Nanobody design against a Flavobacterium TonB C-terminal domain

A lysine on a target helix stood out in the starting complex, ringed by aromatic and acidic side chains of the binder. The target was a TonB C-terminal domain-containing protein from Flavobacterium, and the binder was a nanobody. All structures and binding outcomes here are computational predictions, not assay results.

Target sequence: MRKLIQVVFLVFSIISFSQEKEKTVVVNDVQIIDLNSEIIPLTIVEQAPAFPNCKGIAIEKSQECFQTELMNHLKNNFRYPELAMEENIQGRFIAKFIIDENGTVIIQEIVGPNEAEILREEVKRIVLKLPKFEPAKHKGNIVKVKHSLPLTFKLQ

Starting nanobody: EVQLVESGGGLVEAGGSLRLSCVASGLTFRLPIMAWFRQVPGQEREFVSHIWVVDGDPYYADSVKGRFTISRDNAKNAMYLQMNELKPDDTAVYYCAATPTFSMGPRDPEDYDFWGQGTQVTVSS

Co-folded model of the target and the binder:
């Protein structure tokens, strides 16, 4: 009974210390965890979020499966809006989004030309059509991940 | 370092066939699309064909459609170009190209980030 109580106190102390450490670290690098947030870059997370077709695969294959299914999603859903084509509207966009601990996609920002709203709305549609994921895991814990997805609209 | 290595070029008589290969090595990420370009000295690189890695969906320039077939072996990280009914106008250096960036049907050289050194194809009359 007393040994179990001591182990519980040690675990709580470790958890509290780890949380405080993360709160005090402030760095402006892409690979650094932000204050009060465990948002990990998707490209470095141990277990990537899983598309339905990626559920149950080996952890070391999770990044490959995610990237493959993401490319498949883009190919199947990409459309050049007819009005943008008629108006010769082109541009490069970066969709910045999070996949949260529930596997839900949350758009943070869509960076691109201000005058190309039609294309910005198309980027938003493509990203919001992503499925609900099995959430990412890092060191055995469910985590939020962030991703930057570049998309180019160029008339050929 | 990402490297693309072409092979299979050579000299062939008009009406003949050649098969080009491109093997990718040193890659740290998946490439969504790979392509063949060709270049005659003093001219810009000309689009020949591209292939979507995920499903093998091909696209061809009008000048080669029906004569050339692009294919891919994902297990070998290899891309192939089967060239049939070759014409003297097909004489060029053929380049393998790839990009990690998603774009709808990229057909310009500037759309591609990685390039092989090229393989010479010469079609004699």
């Amino acid at each position: 009974m007393r040994k179990l109580i001591q182990v519980v106190f040690l675990v709580f102390s470790i958890i509290s210390f780890s949380q405080e450490k993360e709160k005090t670290v402030v760095v402006n690098d892409v690979q650094i965890i932000d204050l009060n947030s465990e948002i990990i870059p998707l490209t470095i997370v141990e277990q990537a979020p899983a598309f339905p077709n990626c559920k149950g695969i080996a952890i070391e294959k999770s990044q490959e499966c995610f990237q493959t299914e993401l490319m498949n999603h883009l190919k199947n859903n990409f459309r050049y809006p007819e009005l943008a084509m008629e108006e010769n509207i082109q541009g490069r966009f970066i969709a910045k989004f999070i996949i949260d601990e529930n596997g839900t996609v949350i758009i943070q920002e869509i960076v691109g030309p201000n005058e190309a709203e039609i294309l910005r709305e198309e980027v938003k549609r493509i990203v919001l059509k992503l499925p609900k994921f099995e959430p990412a895991k890092h060191k055995g814990n469910i985590v939020k991940v962030k991703h930057s997805l570049p998309l180019t609209f160029k008339l050929q | 370092e990402v490297q693309l290595v072409e092979s299979g070029g050579g000299l062939v008589e008009a009406g003949g066939s050649l098969r080009l290969s491109c093997v990718a090595s040193g890659l740290t990420f998946r490439l969504p699309i790979m392509a063949w370009f060709r270049q005659v000295p003093g001219q810009e690189r000309e689009f020949v064909s591209h292939i979507w890695v995920v499903d093998g969906d091909p696209y061809y320039a009008d000048s080669v459609k029906g004569r050339f077939t692009i294919s891919r072996d994902n297990a070998k990280n290899a891309m192939y170009l089967q060239m049939n009914e070759l014409k003297p106008d097909d004489t060029a250096v053929y380049y393998c190209a790839a990009t990690p960036t998603f774009s709808m049907g990229p057909r310009d050289p500037e759309d591609y980030d990685f390039w092989g050194q090229g393989t010479q194809v010469t079609v004699s009359s």

Numbering runs sequentially along each chain, not by an antibody scheme. Edits always refer to the binder, and each step was built on, and compared with, the best design so far.

Step 1. P32D and M104V raised a flag for a large predicted affinity loss. Binder Pro32 in CDR1 had rested on target Met71, and Met104 in CDR3 on target Phe78. The variant had no reliable pose and was dropped. A charge beside Met71 or a shorter reach toward Phe78 may have been responsible.

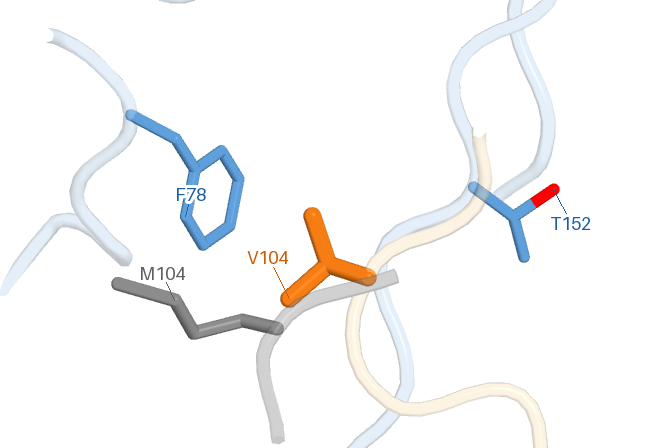
M104V near target Phe78 and Thr152, with the old side chain gray, the new one orange and target residues blue. In every panel, a dashed line is a polar contact in that particular model; only those that persist from model to model count as bonds in the text.

Step 2. With D55L, P100Q and R107L, the modelled hold on the target was tighter, and all were kept. In CDR2, Leu55 gave up aspartate's salt bridge to target Lys75 but packed against that lysine and Met71. In CDR3, Gln100 grazed target Arg92 and Pro150, while position 107 moved from target Gln156 to Thr152. Binder Thr101 gained contact with Arg92 and a hydrogen bond to the Leu151 backbone, and Pro106 reached Gln156. Binder Pro32 left Met71, and Phe102 left Lys75. Nonpolar packing and a better-seated CDR3 may both have helped.

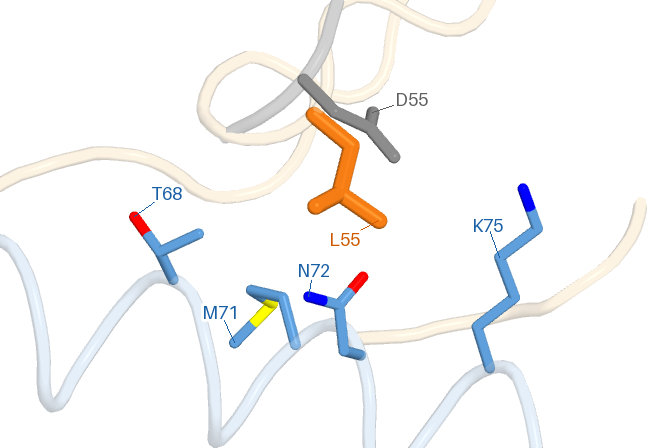
D55L near target Thr68, Met71, Asn72 and Lys75, with the old binder laid onto the new pose.

Step 3. The predicted effect of P106L and L107V on binding was a large reduction. Binder Pro106 had touched target Gln156 and hydrogen-bonded to it through the backbone, while Leu107 lay against target Thr152. No dependable pose emerged, so both edits were discarded. They conserved nonpolar character, suggesting that shape mattered in this part of CDR3.

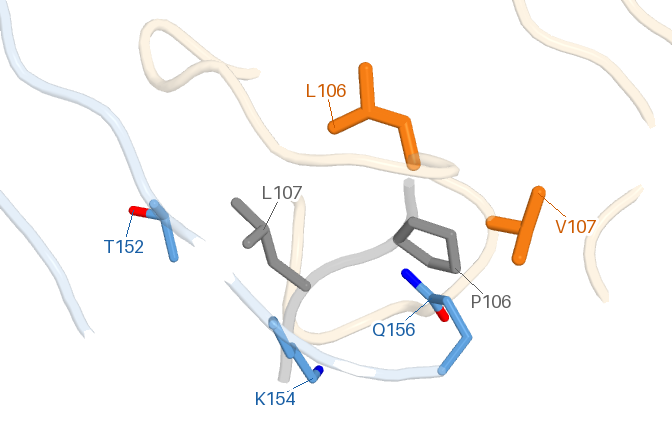
P106L and L107V near target Thr152, Lys154 and Gln156.

Step 4. With R30K and G105L installed, the nanobody was predicted to be a roughly equivalent binder. Its Arg30 in CDR1 had by then only brushed target Glu64, and Lys30 lay against Gln67 instead. Binder Leu105 reached target Leu155, where glycine had no steady contact, and Ser103 packed against target Thr152. The extra contacts brought no evident benefit, and neither edit was kept.

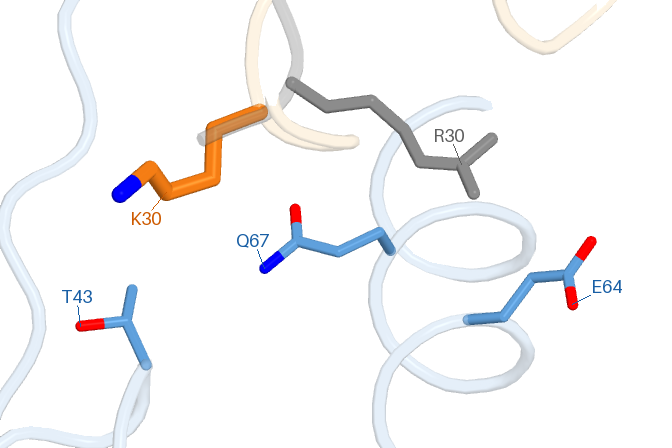
R30K near target Thr43, Glu64 and Gln67.

Step 5. For predicted binding, T101H, S103T and D111A together were strongly detrimental. Binder Thr101 had hydrogen-bonded along the target strand from Pro150 to Thr152, Ser103 had bonded to the Thr152 backbone, and Asp111 had paired with target Lys154. The variant could not be placed reliably and was dropped. Bulkier residues may have crowded the strand, and alanine could not form the salt bridge.

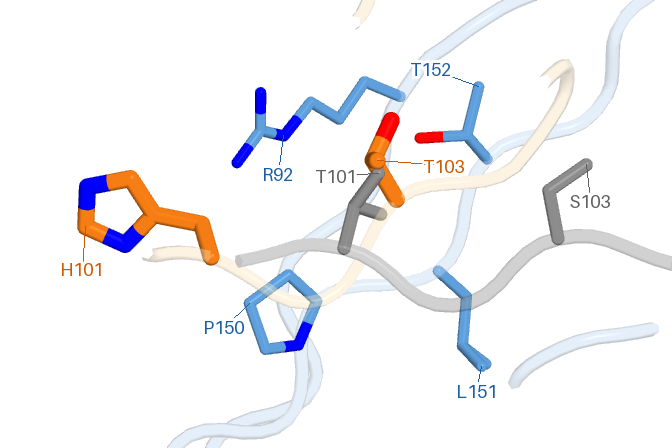
T101H and S103T, overlaid on the earlier pose, near target Arg92, Pro150, Leu151 and Thr152.

Step 6. T99L and D108R were flagged for a large loss of computed affinity. In CDR3, Thr99 had only skimmed target Arg92, whereas Asp108 had formed a salt bridge with target Lys154. No trustworthy pose remained, and the pair was set aside. Repulsion between arginine and that lysine is a plausible cause.

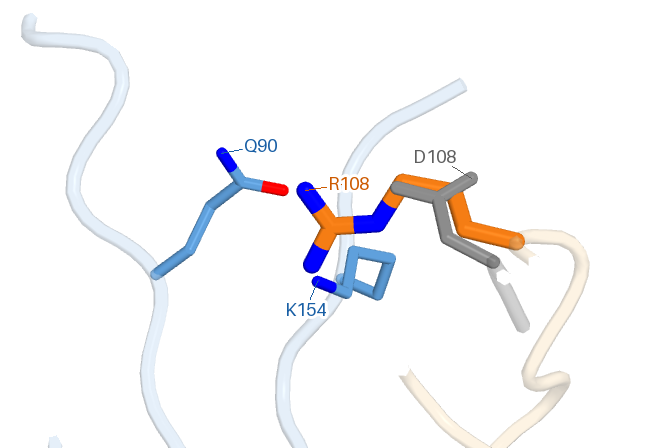
D108R, overlaid on the earlier pose, near target Gln90 and Lys154.

Step 7. L55D and T101D loosened the modelled hold and were not kept. Binder Asp55 regained the salt bridge to target Lys75 but lost Met71. Asp101 paired with target Arg92 and still touched Pro150, but lacked threonine's hydrogen bonds to the strand. Nearby contacts shifted, with binder Pro106 no longer packing against Gln156, nor Leu107 against Thr152. The new salt bridges apparently did not repay these losses.

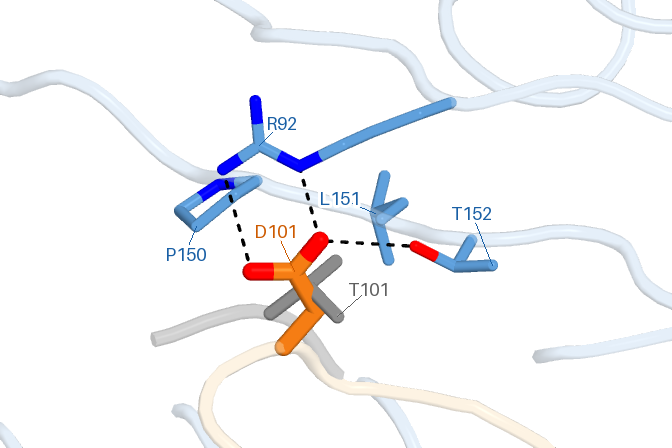
T101D near target Arg92, Pro150, Leu151 and Thr152.

Step 8. L55W and F102R sharply reduced predicted binding. Binder Leu55 had lain against target Met71 and Lys75. Phe102 had nestled among target Leu74, Phe78 and Leu151, its backbone bonded to Pro150 and Thr152. The variant lacked a credible pose and was discarded. Burying a charge in that hydrophobic patch was probably costly, and tryptophan may have been too bulky.

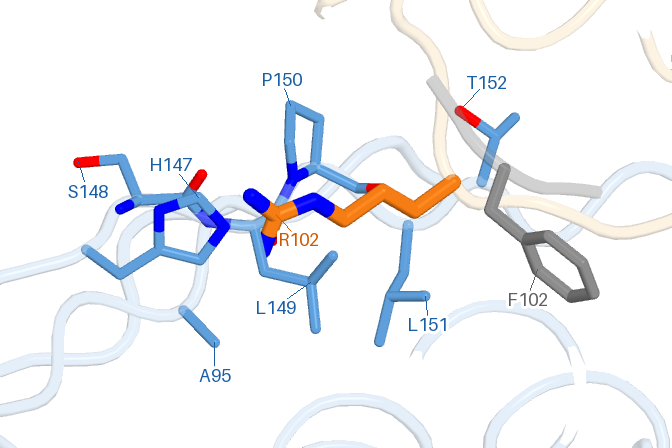
F102R, overlaid on the earlier pose, near target Ala95 and the stretch from His147 to Thr152.

Step 9. With M104G, L107A and D108R, the nanobody was expected to be a far inferior binder. Its Met104 had covered target Lys75 and Phe78, Leu107 had touched Thr152, and Asp108 had paired with Lys154. No pose was convincing, and the edits were dropped. They removed nonpolar surface and again set a positive charge near Lys154, either of which could explain the result.

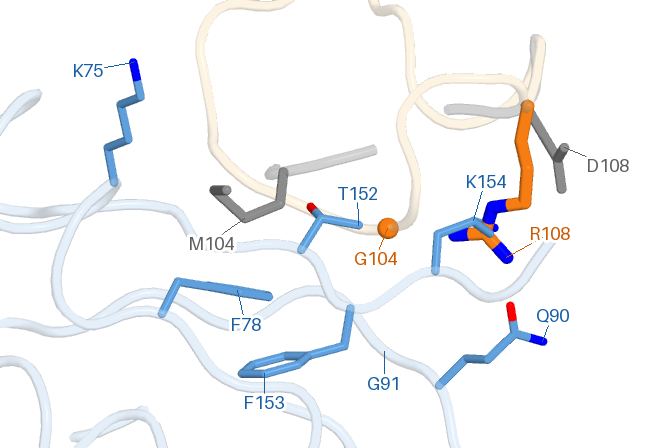
M104G and D108R, overlaid on the earlier pose, near target Lys75, Phe78, Thr152 and Lys154.

Step 10. V54Y, L55D and T101P were very detrimental to modelled binding. Binder Val54 and Leu55 had packed along the target helix at Thr68, Met71 and Lys75. The variant had no reliable placement and was not kept. Proline lacks both the hydroxyl and the backbone NH of Thr101, so it probably disrupted strand pairing, though the CDR2 edits may also have contributed.

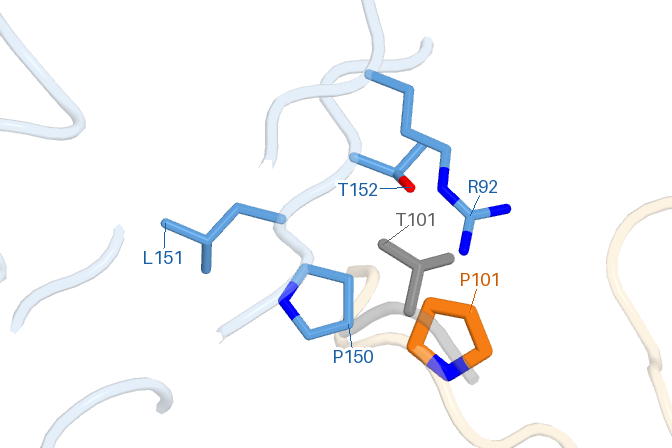
T101P near target Arg92, Pro150, Leu151 and Thr152.

Step 11. L55I, F102R and D113T drew a flag for a steep predicted affinity loss. The pose was uncertain, and the edits were discarded. Arginine again replaced the binder's Phe102 in the hydrophobic patch, and threonine removed the charge with which Asp113 had paired with target Arg92. Either seems a likelier cause than the conservative swap beside target Met71.

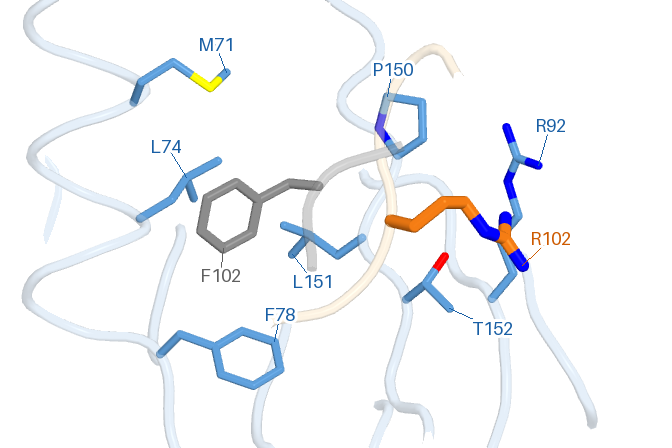
F102R, overlaid on the earlier pose, near target Met71, Leu74, Phe78 and Leu151.

Step 12. D57L and P106I tightened the predicted hold, and both were carried forward. In CDR2, Leu57 replaced a salt bridge to target Lys75 with packing against it. Binder Ile106 kept the backbone hydrogen bond to target Gln156 without proline's packing, and Ser103 gained packing against target Thr152. As in step 2, leucine may have suited the lysine's long hydrocarbon stem.

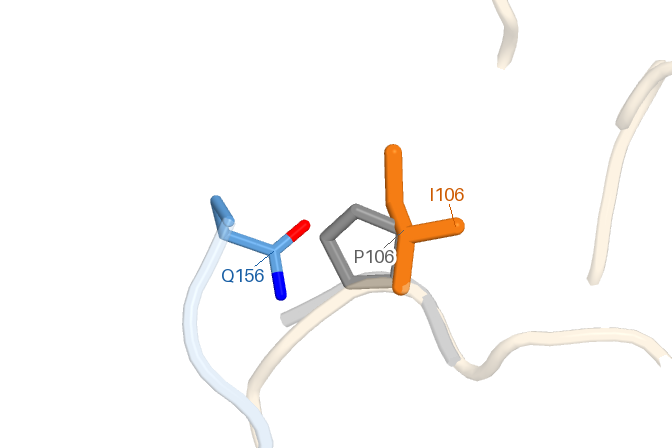
P106I near target Gln156.

Step 13. The computed effect of I106V and D111S was a large reduction in binding. Binder Ile106 had held target Gln156 through its backbone, which valine could in principle also do, whereas serine could not replace Asp111's salt bridge to target Lys154. The lost charge is therefore the likelier cause. No dependable pose was found, and neither edit was kept.

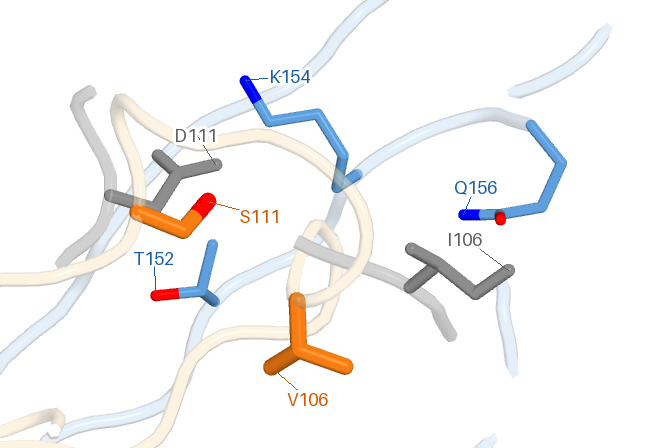
D111S and I106V, overlaid on the earlier pose, near target Thr152, Lys154 and Gln156.

Step 14. With P32V and D108E, the nanobody was predicted to be a superior binder, and both edits were kept. Its Val32 grazed target Met71, where proline no longer made steady contact, and Phe29 gained packing against target Thr43. Binder Glu108 stayed against target Lys154 but lost the salt bridge. CDR1 may have settled more favorably, though these contacts only partly explain the gain.

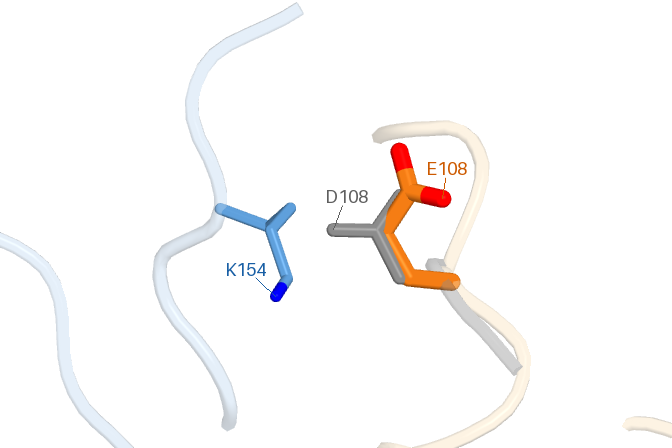
D108E near target Lys154.

Step 15. For predicted binding, T101P and D113G were severely detrimental. Binder Thr101 had hydrogen-bonded to target Leu151 and Thr152, and both it and Asp113 had engaged target Arg92. The variant could not be positioned reliably and was dropped. Losing strand hydrogen bonds and a salt bridge together probably unseated CDR3.

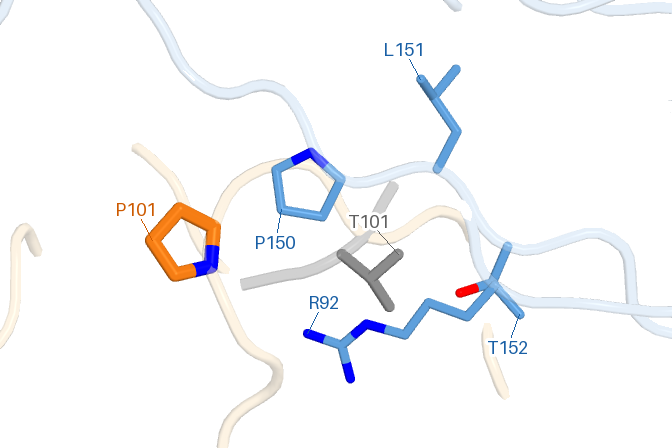
T101P, overlaid on the earlier pose, near target Arg92, Pro150, Leu151 and Thr152.

Step 16. Q100V and F102Y were flagged for a large modelled affinity loss and were not kept. Binder Val100 grazed target Arg92 and Pro150 as glutamine had. Tyr102 retained phenylalanine's contacts and added target Leu151, while binder Ile106 lost its hydrogen bond to target Gln156. These small changes do not explain so large a drop, although burying the tyrosine hydroxyl may have been costly.

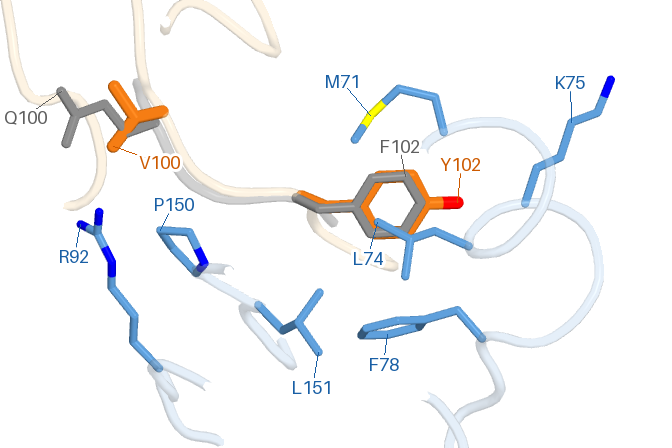
F102Y and Q100V near target Leu74, Phe78, Arg92, Pro150 and Leu151.

Step 17. L55V, Q100V and F102H made the predicted hold far looser. Binder Leu55 had packed against target Met71, Gln100 had skimmed Arg92 and Pro150, and Phe102 had sat against Leu74 and Phe78. No credible pose remained, and the edits were discarded. A smaller, more polar ring probably suited the hydrophobic patch poorly, and valine offered less reach toward Met71.

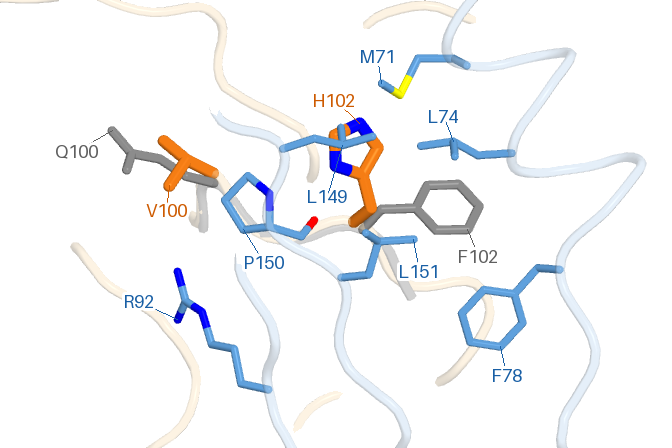
F102H and Q100V, overlaid on the earlier pose, near target Leu74, Phe78, Arg92 and Pro150.

The best design overall came from step 14 and carried P32V, D55L, D57L, P100Q, P106I, R107L and D108E. It was predicted to bind far better than the start, with a confidently modelled interface.

Final nanobody: EVQLVESGGGLVEAGGSLRLSCVASGLTFRLVIMAWFRQVPGQEREFVSHIWVVLGLPYYADSVKGRFTISRDNAKNAMYLQMNELKPDDTAVYYCAATQTFSMGILEPEDYDFWGQGTQVTVSS

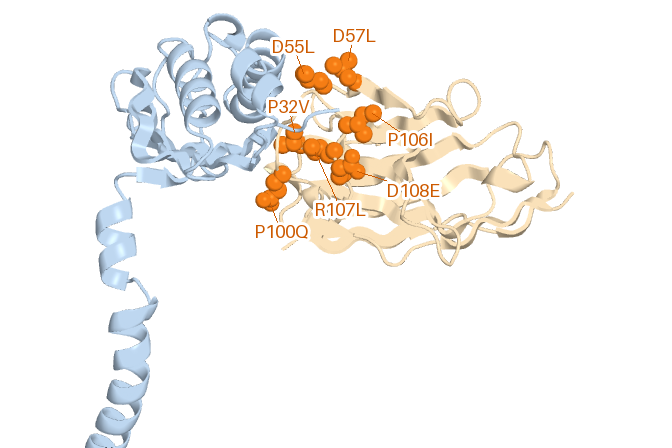
The whole final complex, with the target pale blue, the binder pale orange and side chains that differ from the start as orange spheres.

No edit was tried alone, so preferences at single positions are inferences. The predictions favor a CDR3 hydrogen-bonded along the target's Pro150 to Thr152 strand, with small hydroxyl-bearing residues at binder positions 101 and 103. They favor phenylalanine at 102 against target Leu74 and Phe78, and a long nonpolar side chain at 104 over Lys75 and Phe78. Leucines at binder positions 55 and 57 suited target Met71 and Lys75, and leucine at 107 suited Thr152.

Charge pairing is favored elsewhere, with acidic binder residues at 108, 110 and 111 near target Lys154, and at 113 opposite Arg92. The predictions argue against removing or reversing those charges, replacing Thr101, shortening Met104, or putting a polar or charged side chain at 102.